# A minibinder against 14 kDa phosphohistidine phosphatase

The target is 14 kDa phosphohistidine phosphatase, an enzyme that removes phosphate from phosphorylated histidine. The site consists mainly of two loops, an adjoining helix and a lysine from a nearby strand. Nothing here has been tested at the bench: structures and outcomes alike are computed.

Target sequence: MLSLSALGRALCSSSRAWVMAAGGQLSSVPEVELDPDGTFKYILVRVQRGTDEHRDIVRGTADAEFHNHIFEKVNPEMEKLGFVCKCLGGGKIEHNSKDKKIRVFGLSTGYGKADHSVTVEILKRTYKDYEISWSDDKK

Starting binder, 64 residues: SEEEEEEDAKELMLVLVDIYRREGVSRDALLAYFRSYLRRNVVSPARSRRYVRMFEELLDEAAQ

Predicted complex (target, then binder):
Amino acid sequence: MLSLSALGRALCSSSRAWVMAAGGQLSSVPEVELDPDGTFKYILVRVQRGTDEHRDIVRGTADAEFHNHIFEKVNPEMEKLGFVCKCLGGGKIEHNSKDKKIRVFGLSTGYGKADHSVTVEILKRTYKDYEISWSDDKK
Amino acid sequence: SEEEEEEDAKELMLVLVDIYRREGVSRDALLAYFRSYLRRNVVSPARSRRYVRMFEELLDEAAQ
């Protein structure tokens, strides 16, 4: 039978190993997950581990009634990988995959307005043939 | 519209409840913050009281 001391060390070591083995690299986190069409809420999330290494990701879905619901889905998934998340703000995205257009606008009352110019730069890496724009307007 | 007002209030409630759960900020500090928001953004005293009751219930549930 392991002592409490030995058990604590084993569990701590096991936890660190699982986090690292579970693909604790920021490059494995998709930069963008959006619904393909519609107007829906989105959040900009900073995912990081350690000091200054981070990845900012965009998450948006019409399934979320509130911006916090998006964060509640994203945060536990990132924590299981050993990352810490901070919501950098929110807004809305209008995505038209037929016309290859995305519009980023609005804000989250709770999280604040995301820096939509950052969101657009991230989206351009995924949607290379799209017209992507942003505004500070609520609508 | 009143629907947008309530949605905005709920958006804020959920973020504040999340802060309560994870960071241990006092219940009274969160309520003071929320009441300050309501004073700036909600003209109806009755609706404001209703939003406070909703927030209090969410905080109570989060304390479980």

The binder's first helix makes most of the starting contacts. It meets target Lys41, the stretch from Phe66 to Asn68 where a loop enters the helix, and the loop from Thr109 to Tyr111. Each round alters the baseline, meaning the best design so far.

## The middle of the first helix

Round 1 tries Glu11Ile. Binder Glu11 forms a salt bridge with target Lys41, rests against Phe66 and His67, and hydrogen-bonds to the side chain and backbone of His67. The change is predicted to destabilize the complex severely. No reliable binding arrangement emerges, probably because isoleucine offers nothing to those polar partners.

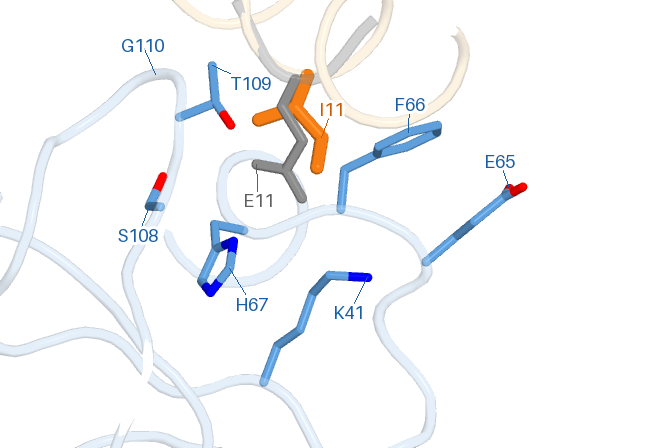
Glu11Ile is overlaid on the baseline pose near target Lys41, Phe66 and His67, with the old side chain gray, the new one orange and target residues blue. Here and below, any dashes link polar atoms that lie close in one sampled model; the text follows the consensus of the predictions, so the two can differ.

Round 2 makes Asp18Phe, where the binder's aspartate only grazes target Asn68 and Phe71. This is expected to hurt. The ring does settle against target Phe71 and Glu72, but placing a nonpolar group beside a charged glutamate may cost more than the contact returns.

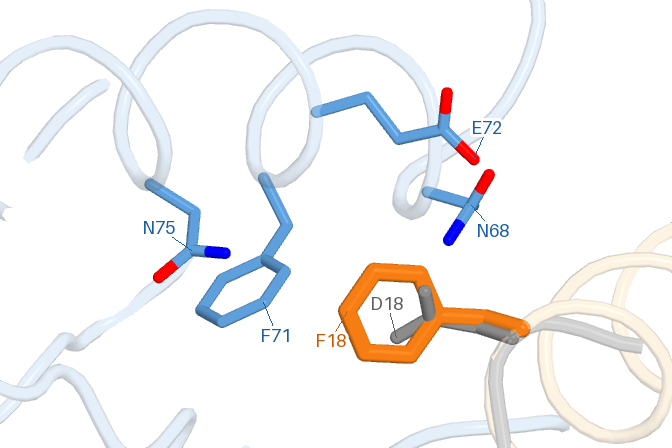
Asp18Phe is shown with target Asn68, Phe71, Glu72 and Asn75.

In round 3, Asp18Leu replaces the same lightly engaged aspartate. Strong destabilization is predicted, and the binder's placement becomes uncertain. Both results suggest that this position prefers a polar side chain, though the contacts do not explain why leucine fares worse than phenylalanine.

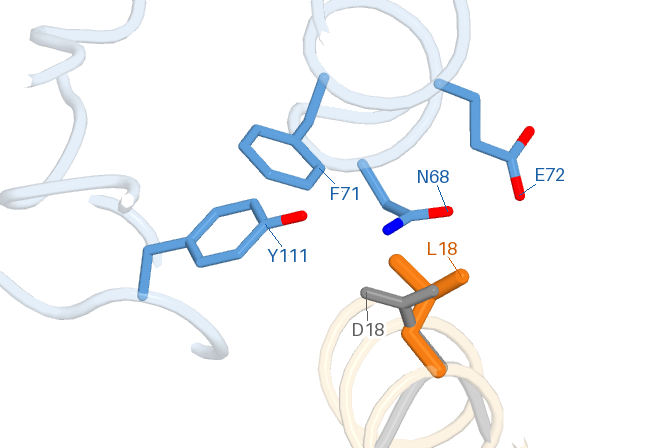
Asp18Leu is laid onto the baseline pose beside target Asn68, Phe71, Glu72 and Tyr111.

Round 4 combines Asp8Asn/Val15Asp/Asp18Pro. Binder Asp8 touches and hydrogen-bonds to target Thr109, Val15 lies against target Gly110 and Tyr111, and Asp18 skims the target helix. Together the changes are expected to hurt badly, and they yield no dependable pose. Proline could disrupt the binder's helix and aspartate could bury a charge, but the effects cannot be separated.

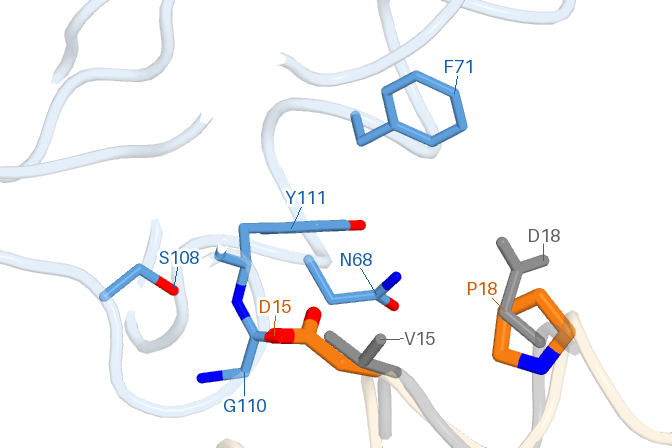
Val15Asp and Asp18Pro are superimposed on the baseline pose near target Asn68, Phe71, Gly110 and Tyr111.

Round 5, Leu12Val, shortens a binder side chain that just reaches target Thr109 and Gly110. The prediction is a less stable complex. Valine sits against Thr109, while the salt bridge from binder Glu11 to target Lys41 disappears. A β-branched residue, generally less comfortable in a helix, may shift its neighbor.

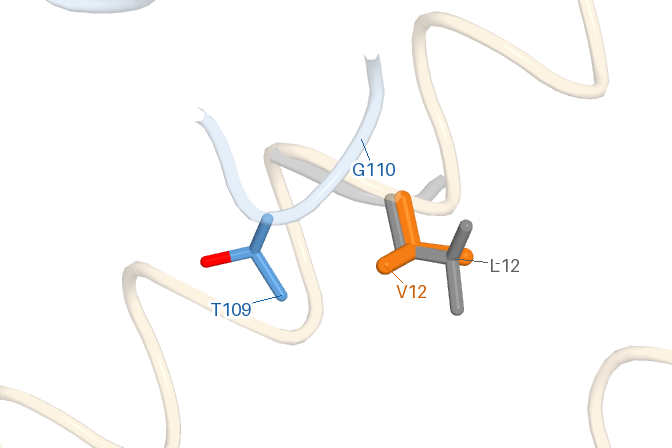
Leu12Val appears beside target Thr109 and Gly110.

## Along the length of the binding face

Round 6 introduces Glu7Arg/Arg21Trp/Arg22Pro. Binder Glu7 has a salt bridge to target Lys41, while Arg21 and Arg22 brush target Glu72 and Asn75, respectively. The set is predicted to destabilize the complex greatly, leaving its geometry unresolved. Repulsion between the new arginine and Lys41 is one plausible cause, and a proline in the helix is another.

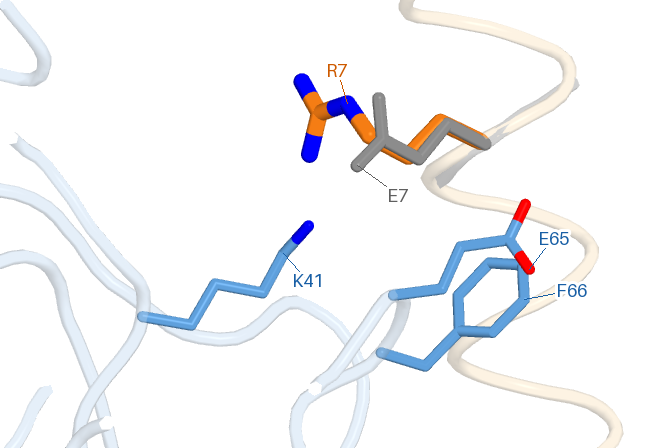
Glu7Arg is placed on the baseline pose with target Lys41, Glu65 and Phe66.

Lys10Glu/Glu11Val/Tyr37Lys follows in round 7. Binder Lys10 leans on target Phe66, Glu11 bonds to target Lys41 and His67, and Tyr37 reaches from the second helix to target Thr109. These changes are expected to hurt a great deal, and the binder cannot be placed with confidence. Given round 1, losing Glu11 might be enough, although the other changes may contribute.

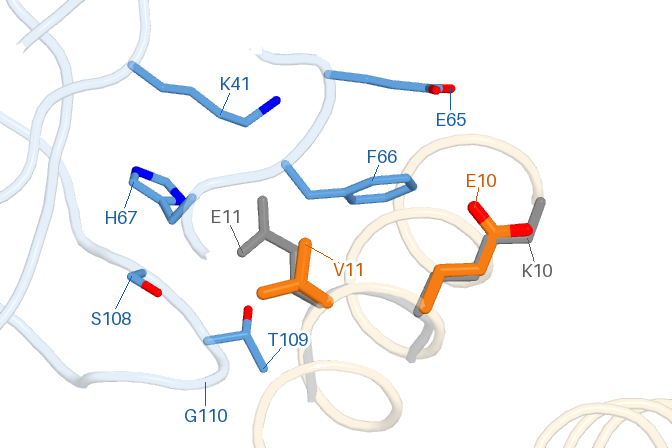
Glu11Val and Lys10Glu are overlaid on the baseline pose near target Lys41, Phe66, His67 and Thr109.

Round 8 tests Glu11Phe, putting an aromatic ring where the binder's glutamate meets target Lys41, Phe66 and His67. A large loss of stability is predicted, with no credible pose. The ring cannot replace the glutamate's hydrogen bonds, which suggests that hydrophobic bulk is a poor substitute here.

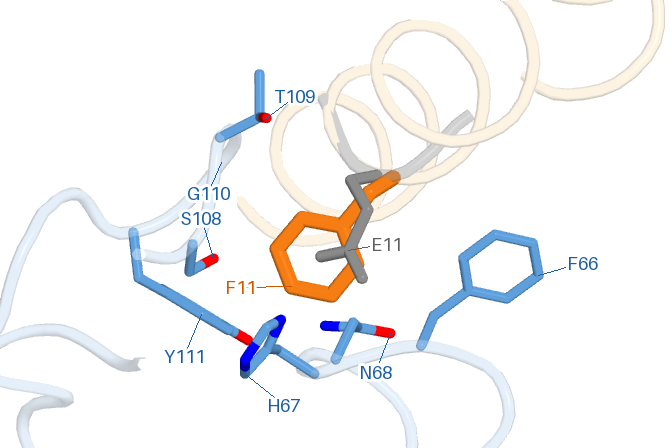
Glu11Phe is drawn on the baseline pose among target Phe66, His67, Ser108 and Thr109.

Round 9 turns to Val15Trp, at the binder's contact with target Gly110 and Tyr111. It is expected to hurt severely, and the binding geometry is uncertain. Glycine lets a helix approach closely, so the space that fits valine probably cannot hold an indole ring.

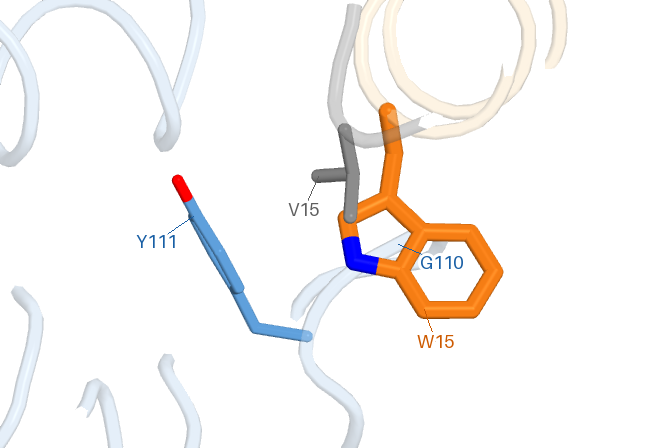
Val15Trp is shown with target Gly110 and Tyr111.

## Around target Lys41 and Phe66

Round 10 applies Glu7Arg/Lys10Asp/Arg22Gly to the baseline, still the starting design. Binder Glu7 pairs with target Lys41, Lys10 lies along target Phe66, and Arg22 grazes target Asn75. The combination is predicted to destabilize the complex sharply, and no trustworthy arrangement results. Arginine again faces a lysine, aspartate offers Phe66 less surface, and glycine may loosen the helix. Any of these could matter.

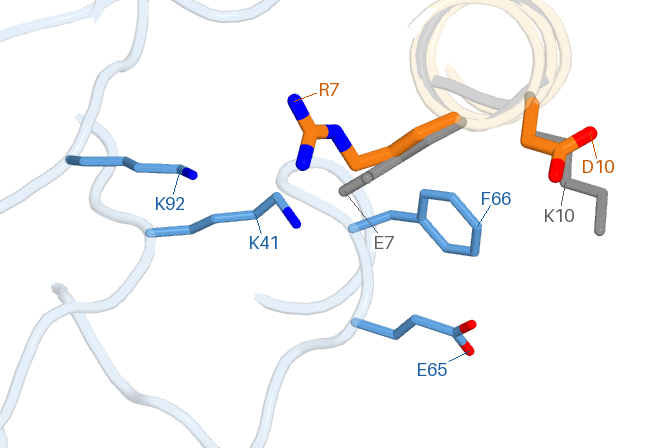
Glu7Arg and Lys10Asp are superimposed on the baseline pose near target Lys41, Glu65, Phe66 and Lys92.

Round 11 makes Glu7His alone, replacing the binder glutamate that pairs with target Lys41. The change is predicted to stabilize the complex substantially and enters the baseline. Histidine hydrogen-bonds to Lys41 and nestles against target Glu65 and Phe66. Meanwhile, binder Glu11 gives up its Lys41 salt bridge and gains a hydrogen bond to target Ser108. The likely advantage is a mostly neutral ring that adds packing, keeps a polar link and removes negative charge near Glu65.

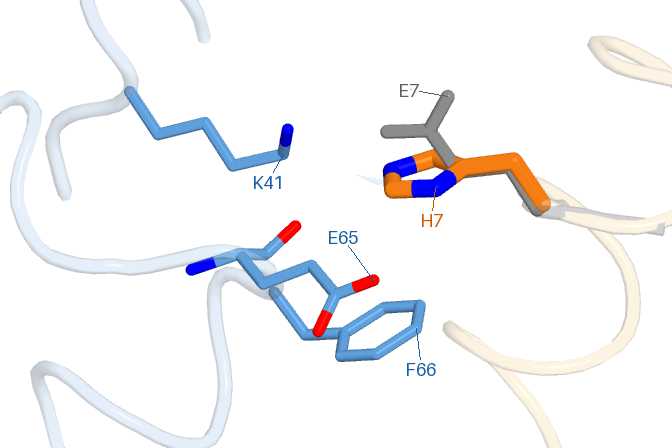
Glu7His appears with target Lys41, Glu65 and Phe66.

Round 12 adds Lys10Leu to this baseline, where the binder's lysine rests on target Phe66. The change is expected to hurt and is dropped. Leucine keeps the Phe66 contact, but binder Glu11 loses its hydrogen bond to target Ser108. The branched side chain may seat the helix a little differently.

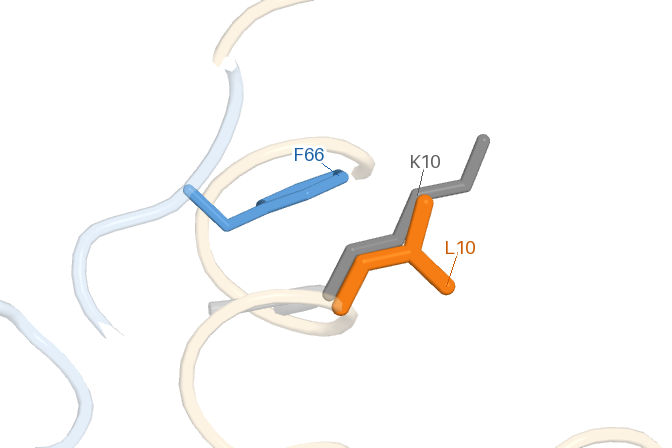
Lys10Leu is shown beside target Phe66.

Round 13 tries Glu11Gln. The binder's glutamate now touches target Phe66 and His67 and hydrogen-bonds to His67 and Ser108. The predicted complex is far less stable, with no well-defined pose. Glutamine is nearly the same size and can still form hydrogen bonds, so the negatively charged carboxylate appears to be what matters.

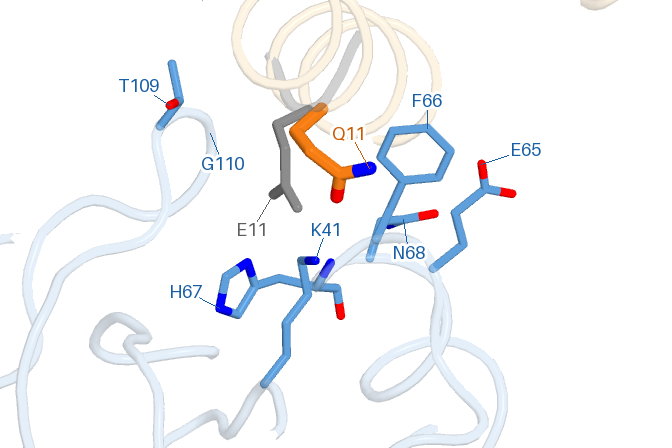
Glu11Gln is laid onto the baseline pose near target Lys41, Phe66, His67 and Thr109.

## The target helix and its neighboring loop

Round 14 brings Leu14Tyr/Asp18Ser/Asp28Lys. Binder Leu14 contacts target Phe66 and Asn68, Asp18 skims target Asn68 and Phe71, and Asp28 on the second helix has no lasting target contact. The set is expected to help, and all of it carries forward. Tyr14 keeps the leucine's partners, Ser18 hydrogen-bonds to target Glu72, and binder Arg22 gains a salt bridge to that glutamate. Replacing an acid with a small hydroxyl-bearing residue may ease the approach to Glu72, but no single change can take the credit.

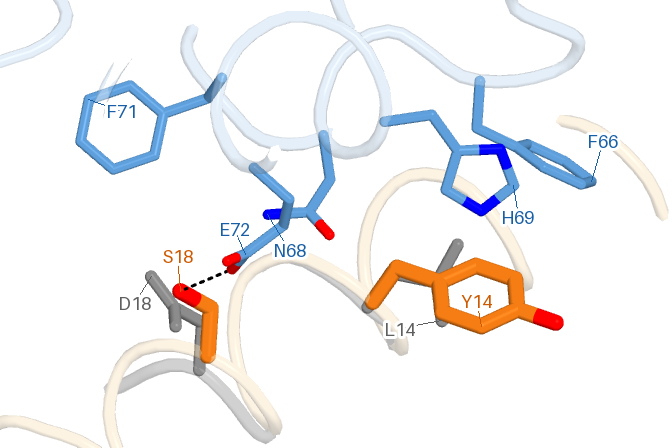
Leu14Tyr and Asp18Ser appear with target Phe66, Asn68, Phe71 and Glu72.

In round 15, Arg21Lys alters a first-helix binder residue that now has no persistent target partner. Predicted stability is essentially unchanged, so the baseline keeps arginine. Lysine finds no steady partner either, and a swap that preserves charge probably goes unnoticed here.

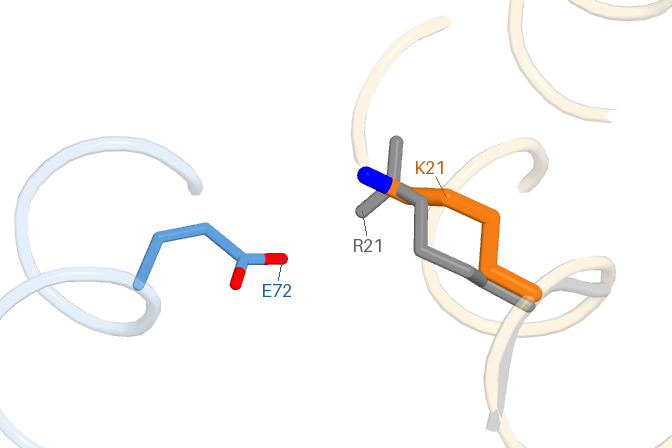
Arg21Lys is shown with target Glu72.

Round 16 makes Glu11Asp, shortening the binder side chain that lies against target Phe66 and bonds to His67 and Ser108. This is predicted to stabilize the complex, and it joins the baseline. Aspartate keeps those hydrogen bonds and adds others to the backbone of target Thr109 and Gly110, though it no longer rests on Phe66. Binder His7 now also presses against target Lys41, and Leu12 against target Gly110. Binder Asp8 loses its packing with target Thr109, and Arg22 its salt bridge to target Glu72. The shorter acid seems to fit the carboxylate more snugly among the target's backbone amides.

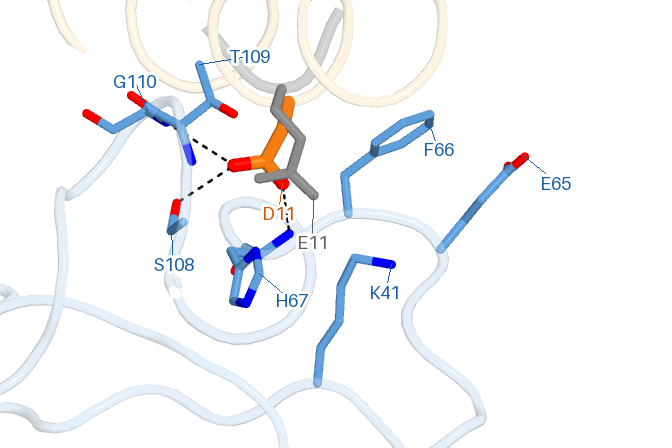
Glu11Asp is drawn among target His67, Ser108, Thr109 and Gly110.

## The whole interface

The best design carries Glu7His/Glu11Asp/Leu14Tyr/Asp18Ser/Asp28Lys. It is predicted to form a far more stable complex than the starting design, and its interface is modelled with confidence.

Final sequence: SEEEEEHDAKDLMYVLVSIYRREGVSRKALLAYFRSYLRRNVVSPARSRRYVRMFEELLDEAAQ

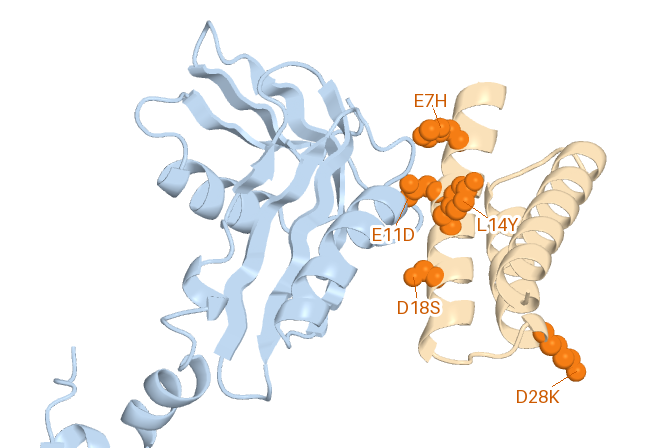
The whole final complex shows the target in pale blue and the binder in pale orange, with side chains that differ from the start as orange spheres.

The predictions favor a helix anchored by a carboxylate at binder position 11, preferably aspartate, which bonds to target His67 and the loop from Ser108 to Gly110. At binder position 7 they favor histidine, which combines a hydrogen bond to target Lys41 with ring packing. Binder Lys10, Leu12 and Val15 are each preferred over the replacements tried, supplying close contact with target Phe66, Gly110 and Tyr111.

Along the target helix, binder Tyr14 and a small, polar Ser18 are favored, though only as a set with Lys28. The final model also pairs binder Asp8 with target Lys138 and binder Arg22 with target Glu79, and rests binder Tyr37 on target Thr109. None of these positions is tested alone.

The predictions argue against a neutral or hydrophobic residue at binder position 11, great bulk at 15 and hydrophobic side chains at 18. On weaker evidence from combined changes, they also disfavor arginine facing target Lys41 and proline within the binding helix.